Q: What is the starting design, and how does it sit on its target?

A: It is a nanobody against a protein-tyrosine-phosphatase from Comamonadaceae.

Target: MRNILMVCTANICRSPMAQIVATQVAQRRGLDRGLRIDSAGTHATKGAPQPDSRAKLALEKRGYKVKKGRSRKVETKDFERFDLILAMDQTNLSTLHALCPAQYHHKLELFLASAQPDVHANEVPDPYYGSAQGFERVLDLCEAGVDALLSRLG

Starting nanobody: QVQLQQSGGGLVQAGGSLRLSCAASGRTSSLYAMGWFRQAPGKEREFVGGIRSLLDTTTYADSVRGRFTISRDDAKATVYLQMNSLKPEDTAVYYCATARYASQLELMGDGIIWGQGTQVTVSS

In silico complex, binder last:
């Protein structure tokens, strides 16, 4: 069993998008047996609807099915429960390091780390204050990161 | 350094069919998007259809929807464009294209790798 947590700041845009992509691509590739993928935010408001409607639109245009969810904050028990915790950007990673007991620090990585060097970006930028093109860019990066992640796990 | 080699095309009467092929060679392991474009004389290059996601979702321009079908043969690293019910307005040079990301193809952005082009002529 491999438990993977996608983490961004608010758990409304980036981490739900990565979760949705990873879940469905894994299923399509027959890699979903023994795989659980969840998402959370370092500073999330509990219970906010997710993903953002702009994220939902971008995902649906590419054929992803979007199941509505509620945002949640990263909890202490997540560091024990998950085998791999993937931060969308360096700020998210630094916050996770501050919260995470030292024995679990080995679980923390940047989401795009496995996609290097092929992906020029090291971080998934926050699209919240940008245009629809920002959500398309995030989804491009989510797909690249998920492709690399699943190749690593397979 | 990915290269695209196109084949197929030619002259066909209205109502007929053609199948275009696009074989990728070189470093193909990081190809995430492939699609077809066309350029009629005196017009700008336009999107025809493509594979948009890791789920292999296909998308088509309205003008060809229901008549054209894209398929992929992963073993041959080849993408096909099956064109049915051809009309004189489908006459164009057809280009296959690939990019690392789906958004690059849709926006015709930087980083697109183009095939050499294949003439399709549909006579009345």
């Amino acid at each position: 069993m491999r438990n993977i947590l996608m983490v961004c700041t608010a758990n409304i845009c980036r981490s739900p998008m990565a979760q949705i992509v990873a879940t469905q691509v894994a299923q399509r590739r027959g890699l979903d047996r023994g795989l659980r993928i969840d998402s959370a935010g370092t500073h999330a408001t509990k219970g906010a609807p997710q993903p953002d409607s702009r994220a939902k639109l971008a995902l649906e245009k590419r054929g992803y099915k979007v199941k509505k969810g509620r945002s949640r904050k990263v909890e202490t028990k997540d560091f024990e429960r998950f085998d791999l915790i993937l931060a969308m950007d360096q700020t998210n990673l630094s916050t996770l390091h501050a919260l995470c007991p030292a024995q679990y620090h080995h679980k923390l990585e940047l989401f795009l780390a496995s996609a290097q060097p092929d992906v020029h970006a090291n971080e998934v930028p926050d699209p919240y204050y940008g245009s629809a093109q920002g959500f398309e860019r995030v989804l491009d990066l989510c797909e690249a990161g998920v492709d690399a992640l699943l190749s690593r796990l397979g | 350094q990915v290269q695209l080699q196109q084949s197929g095309g030619g002259l066909v009467q209205a109502g007929g069919s053609l199948r275009l092929s696009c074989a990728a060679s070189g470093r193909t392991s990081s190809l995430y998007a492939m699609g077809w474009f066309r350029q009629a004389p005196g017009k700008e290059r336009e999107f025809v259809g493509g594979i948009r996601s890791l789920l292999d979702t296909t998308t088509y321009a309205d003008s060809v929807r229901g008549r054209f079908t894209i398929s992929r043969d992963d073993a041959k690293a080849t993408v096909y464009l099956q064109m049915n019910s051809l009309k004189p307005e489908d006459t164009a040079v057809y280009y296959c294209a690939t990019a690392r990301y789906a958004s690059q193809l849709e926006l015709m952005g930087d980083g697109i790798i183009w095939g050499q082009g294949t003439q399709v002529t549909v006579s009345s």

Numbering is sequential along each chain, not by an antibody scheme. All structures and outcomes here are computed predictions, not measurements.

In CDR2, Leu54 and Leu55 rest against target Val25 and its surroundings, Asp56 pairs with target Arg28, Ser53 and Thr57 hydrogen-bond to target Arg62's backbone, and Arg52 lies near target Lys61. CDR1's Tyr32 touches target Asp147. In CDR3, Arg100 meets target Asp118, while Tyr101 and Ser103 meet target Asp140. This design is the initial template, the running best against which variants are compared.

Q: What do Leu55Ile, Thr57Ile and Tyr101Trp do?

A: Predicted binding is reduced. Trp101 adds contact with target Ala144, but Ile55 loses target Gln24 and Arg28, and Ile57 lacks the hydroxyl to bond with target Arg62's backbone. The CDR2 losses may outweigh the gain.

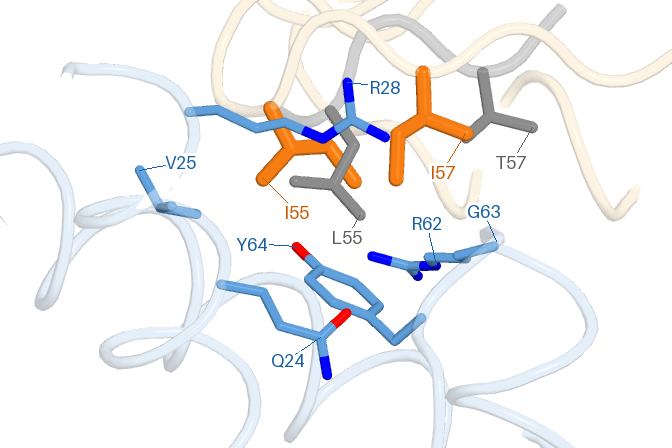
Leu55Ile and Thr57Ile near target Arg28, Arg62 and Tyr64, with old side chains gray, new ones orange and target residues blue. The close-ups each come from a single predicted structure, whose polar contacts are dashed; the text counts only contacts that most of the models share.

Q: And Leu54Phe with Tyr101Asn?

A: Computed binding goes down sharply, and the complex cannot be modelled reliably. In the template, Leu54 nestles against target Val25 and Glu143. A ring may fit poorly there, or Asn101 may miss tyrosine's contact with target Asp140.

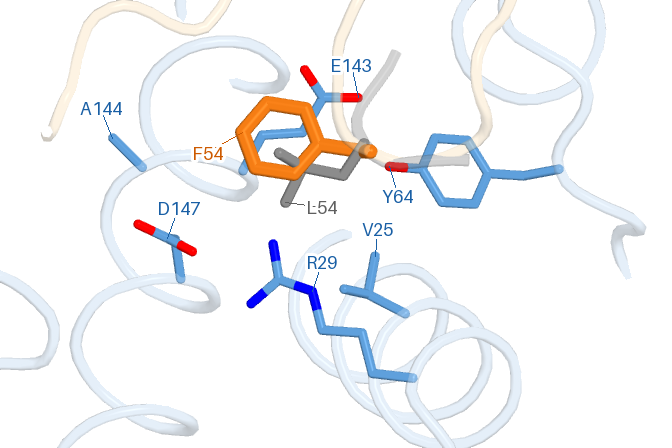
Leu54Phe beside target Val25, Tyr64 and Glu143.

Q: How about Arg52Gln and Thr57Tyr?

A: This is a much poorer predicted binder, with no dependable placement. Gln52 removes a positive charge near target Lys61, which seems harmless, so suspicion falls on the bulky tyrosine replacing Thr57 against target Arg62 and Gly63.

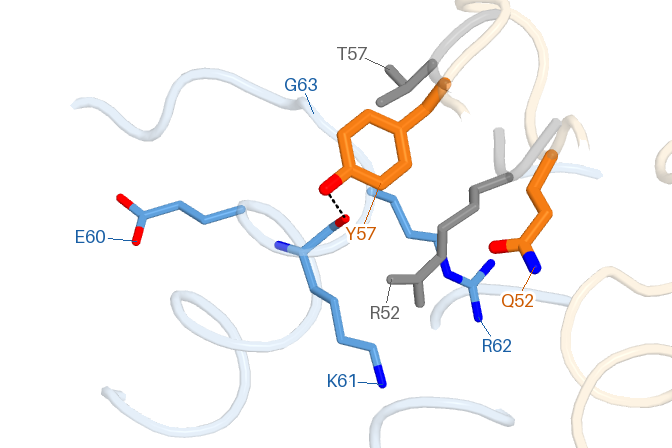
Arg52Gln and Thr57Tyr near target Lys61, Arg62 and Gly63.

Q: What about Ser30Arg, Arg52Tyr and Leu107Asn?

A: The variant outperforms in silico and becomes the template. Ser30 had no lasting contact, whereas Arg30 forms a salt bridge with target Asp118. Tyr52 leans on target Arg62, ending the like-charge pairing with Lys61. Asn107 gives up only a glancing touch on target Gln133, and binder Ser53 and Leu54 lose hydrogen bonds. Better charge matching plausibly helps, though no edit is isolated.

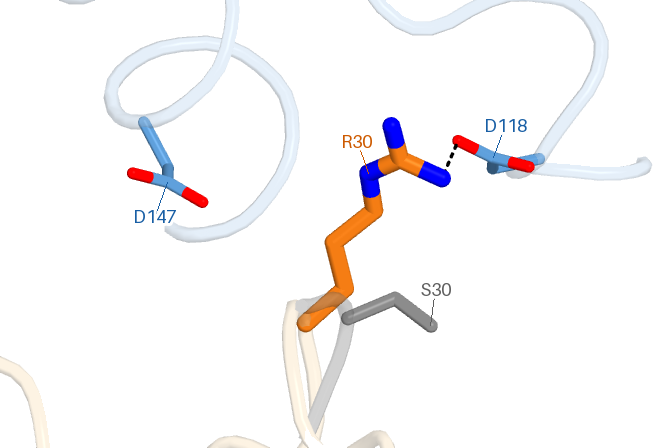
Ser30Arg with target Asp118 and Asp147.

Q: What follows from Tyr32Lys and Leu54Ser?

A: Predicted binding is greatly reduced. Tyr32 was hydrogen-bonding to target Asp147 and touching Ala144. Lys32 makes a salt bridge with Asp147, but leaves Ala144 and approaches the positive target Arg29. Ser54 still reaches target Val25 and Glu143, though with far less nonpolar surface to bury.

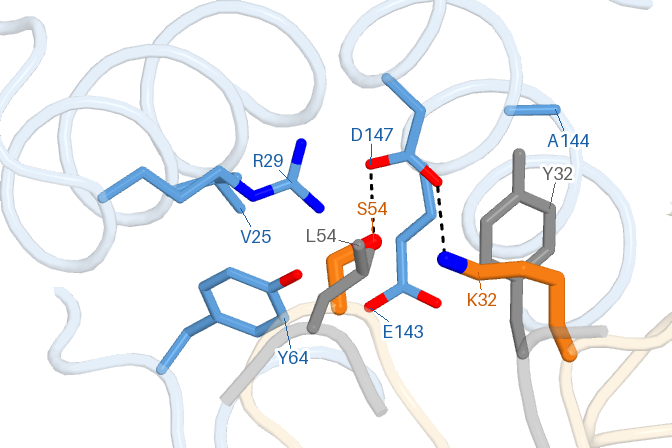
Tyr32Lys and Leu54Ser among target Val25, Arg29, Glu143 and Asp147.

Q: Suppose the edits are Arg30Gly, Ser103Leu and Glu106Arg?

A: Computed binding goes down. Gly30 gives up the salt bridge to target Asp118, and Arg106 loses the one Glu106 made with target Lys61. Leu103 reaches target Gln133 and Glu136 but forfeits serine's side-chain hydrogen bond to Asp140. Any of these polar losses could matter.

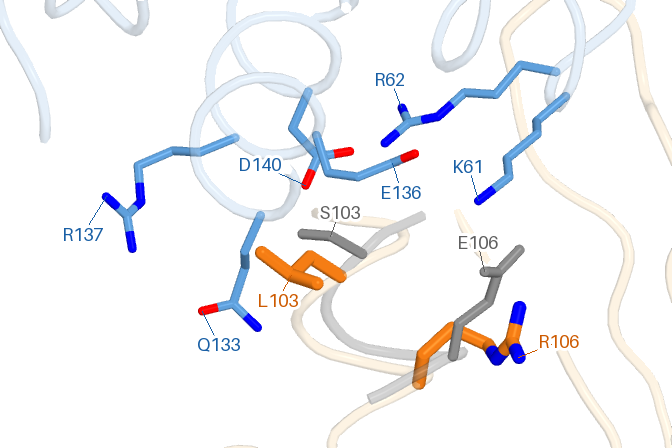
Ser103Leu and Glu106Arg near target Lys61, Glu136 and Asp140.

Q: And Tyr32Arg with Asn107Ile?

A: The pair underperforms in silico. Arg32 keeps target Ala144 and replaces tyrosine's hydrogen bond to Asp147 with a salt bridge, while Ile107 merely grazes target Gln133. As with lysine, this hints that the ring suits position 32 better than a positive charge does.

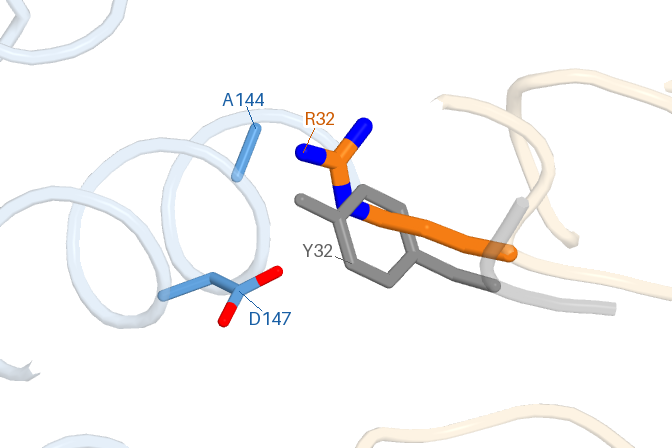
Tyr32Arg beside target Ala144 and Asp147.

Q: How do Leu55Tyr and Ala102Arg fare?

A: They give a far poorer predicted binder, whose position is uncertain. Leu55 sat against target Arg28 and Tyr64, and Ala102 against target Arg62. Both replacements are larger and may crowd the interface, and Arg102 could also repel Arg62.

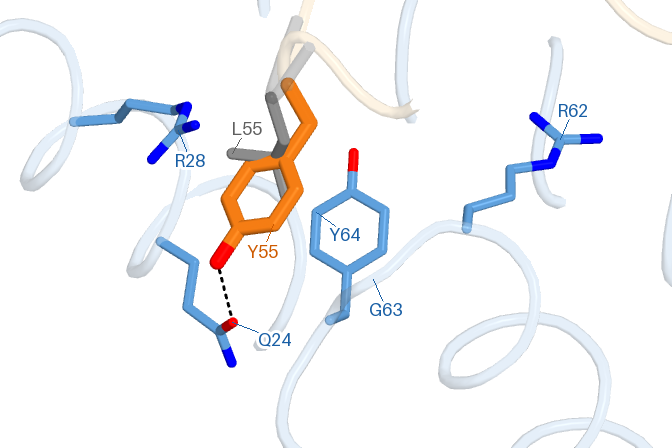
Leu55Tyr near target Gln24, Arg28 and Tyr64.

Q: What does Gln104Gly do alone?

A: Predicted binding is reduced, although neither residue holds on to the target. Elsewhere, binder Arg30 loses target Asp118 and Tyr32 loses its hydrogen bond to target Asp147, despite new contacts from binder Leu31 and Ser53. Glycine may loosen CDR3 and so disturb neighboring CDR1.

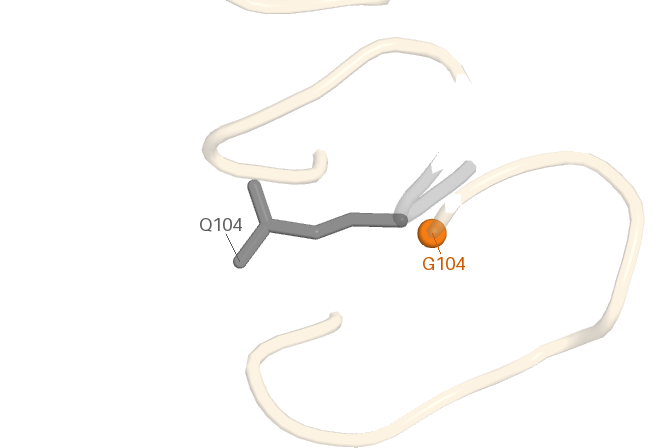
Gln104Gly, with no target residue close enough to draw.

Q: And Met108Glu alone?

A: Computed binding goes up, making this the template. Neither side chain at this CDR3 position has a sustained target contact, so contacts do not explain the gain.

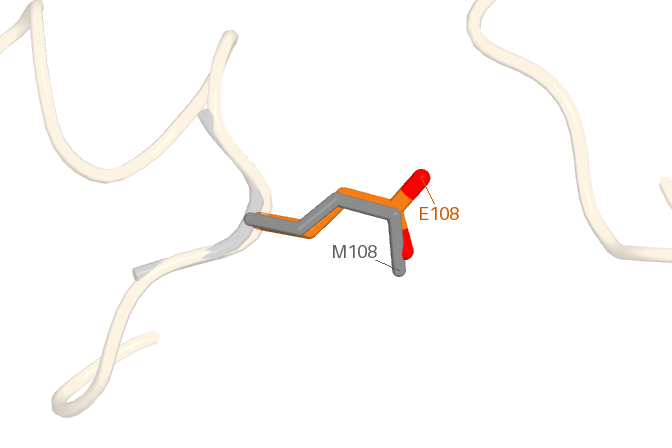
Met108Glu, with no target residue within drawing range.

Q: What happens with Thr57Gln and Tyr101Arg?

A: The variant underperforms badly in silico. Gln57 still touches target Arg62 but loses the backbone hydrogen bond and Gly63. Arg101 touches target Asp140 without forming a salt bridge. The nanobody shifts, and its Tyr32 leaves target Ala144 and Asp147, suggesting that one or both original residues help position it.

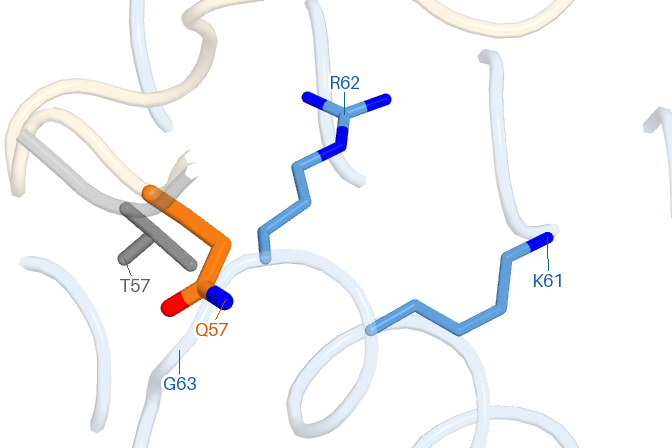
Thr57Gln beside target Lys61, Arg62 and Gly63.

Q: How about Leu54Ile, Thr57Arg and Tyr101Leu?

A: Predicted binding is heavily reduced, and no trustworthy arrangement emerges. Arg57 would bring positive charge toward target Arg62 where threonine made a hydrogen bond. Ile54 alters the shape facing target Val25, and Leu101 removes the ring at target Asp140. Their effects cannot be separated.

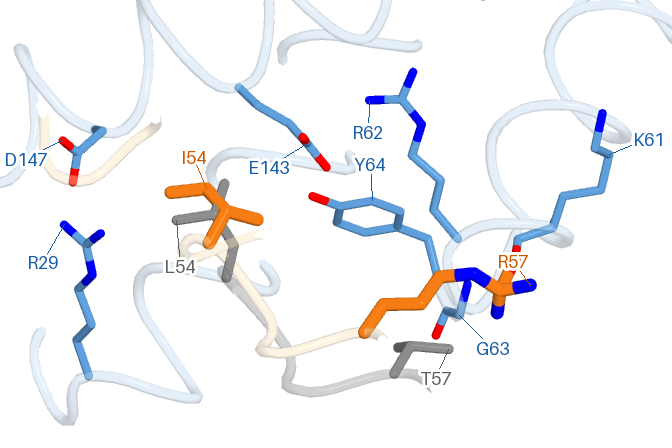
Leu54Ile and Thr57Arg near target Arg62, Tyr64 and Glu143.

Q: And Tyr52Phe with Leu54Asp?

A: Computed binding goes down steeply, leaving the complex ill-defined. Phe52 retains the ring that met target Arg62 and drops only the hydroxyl. Asp54 seems the likelier cause, putting a negative charge where leucine touched target Val25 and the acidic Glu143.

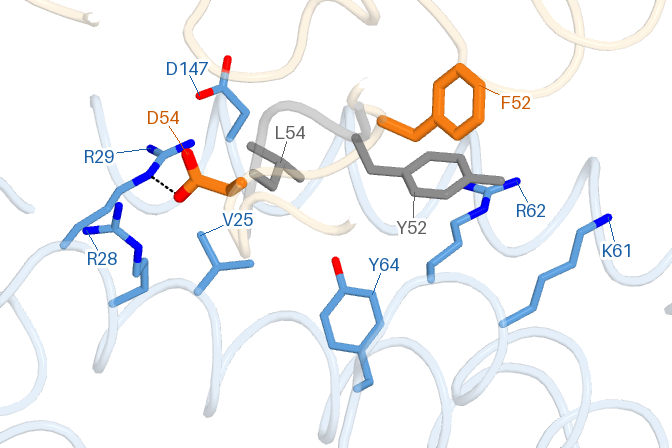
Tyr52Phe and Leu54Asp near target Val25, Arg62 and Tyr64.

Q: What of Arg30Tyr, Leu54Glu and Arg100Asn?

A: The result is a much poorer predicted binder with no reliable placement. In this template, Arg30 bridges target Asp118 and Asp147, and Arg100 also touches Asp118. Removing both positive charges while adding a negative one near target Glu143 probably mismatches this acidic surface.

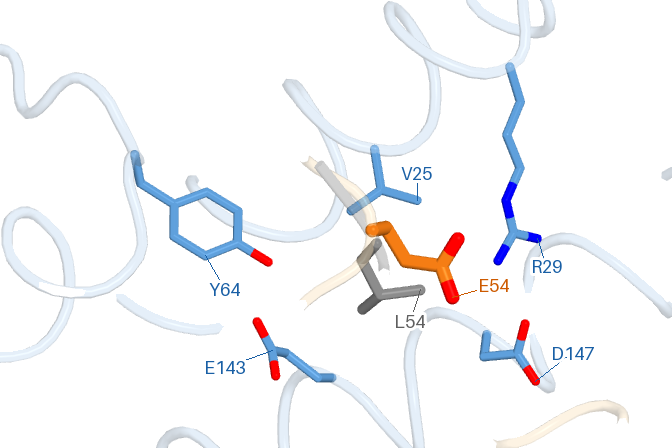
Leu54Glu among target Val25, Glu143 and Asp147.

Q: What do Leu31Ile and Ser53Leu do?

A: Predicted binding is improved, and both edits are kept. Neither the CDR1 nor the CDR2 position holds a persistent target contact before or after. An effect on loop shape is possible, but contacts offer no explanation.

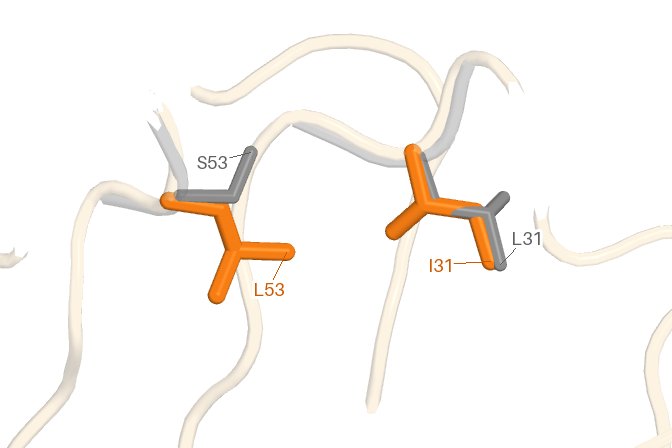
Leu31Ile and Ser53Leu, with no target residue near enough to show.

Q: Which design is best overall?

A: This latest template, a far better predicted binder than the start, with a confidently modelled interface. It carries Ser30Arg, Leu31Ile, Arg52Tyr, Ser53Leu, Leu107Asn and Met108Glu.

Final nanobody: QVQLQQSGGGLVQAGGSLRLSCAASGRTSRIYAMGWFRQAPGKEREFVGGIYLLLDTTTYADSVRGRFTISRDDAKATVYLQMNSLKPEDTAVYYCATARYASQLENEGDGIIWGQGTQVTVSS

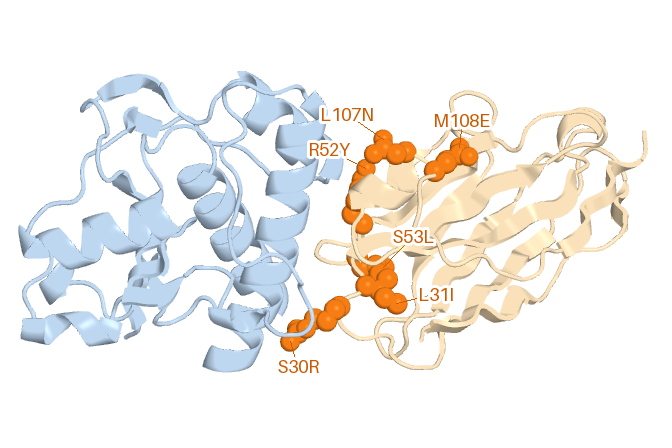
The final complex, with the target pale blue, the binder pale orange and side chains that differ from the start as orange spheres.

Q: So what does this target want from a binder?

A: The predictions favor matching charges around a snug nonpolar patch. Binder Arg27, Arg30 and Arg100 face target Asp118, with Arg30 also reaching Asp147. The acidic Asp56 and Glu106 pair with target Arg28 and Lys61. Between these areas, Leu54 and Leu55 cover target Val25, with Leu55 also against Tyr64.

Uncharged polar residues complete the fit: Tyr32 at target Ala144 and Asp147, Tyr52 and the small Thr57 at target Arg62, and Tyr101 and Ser103 at target Asp140.

The predictions argue against acids at binder position 54, larger side chains at 55 or 57, positive charge at 32, 52 or 102, and losing Tyr101 or Arg30. These lessons are inferences from combined edits. The single edits show that positions out of contact also count: glycine at 104 is disfavored, and glutamate at 108 is favored.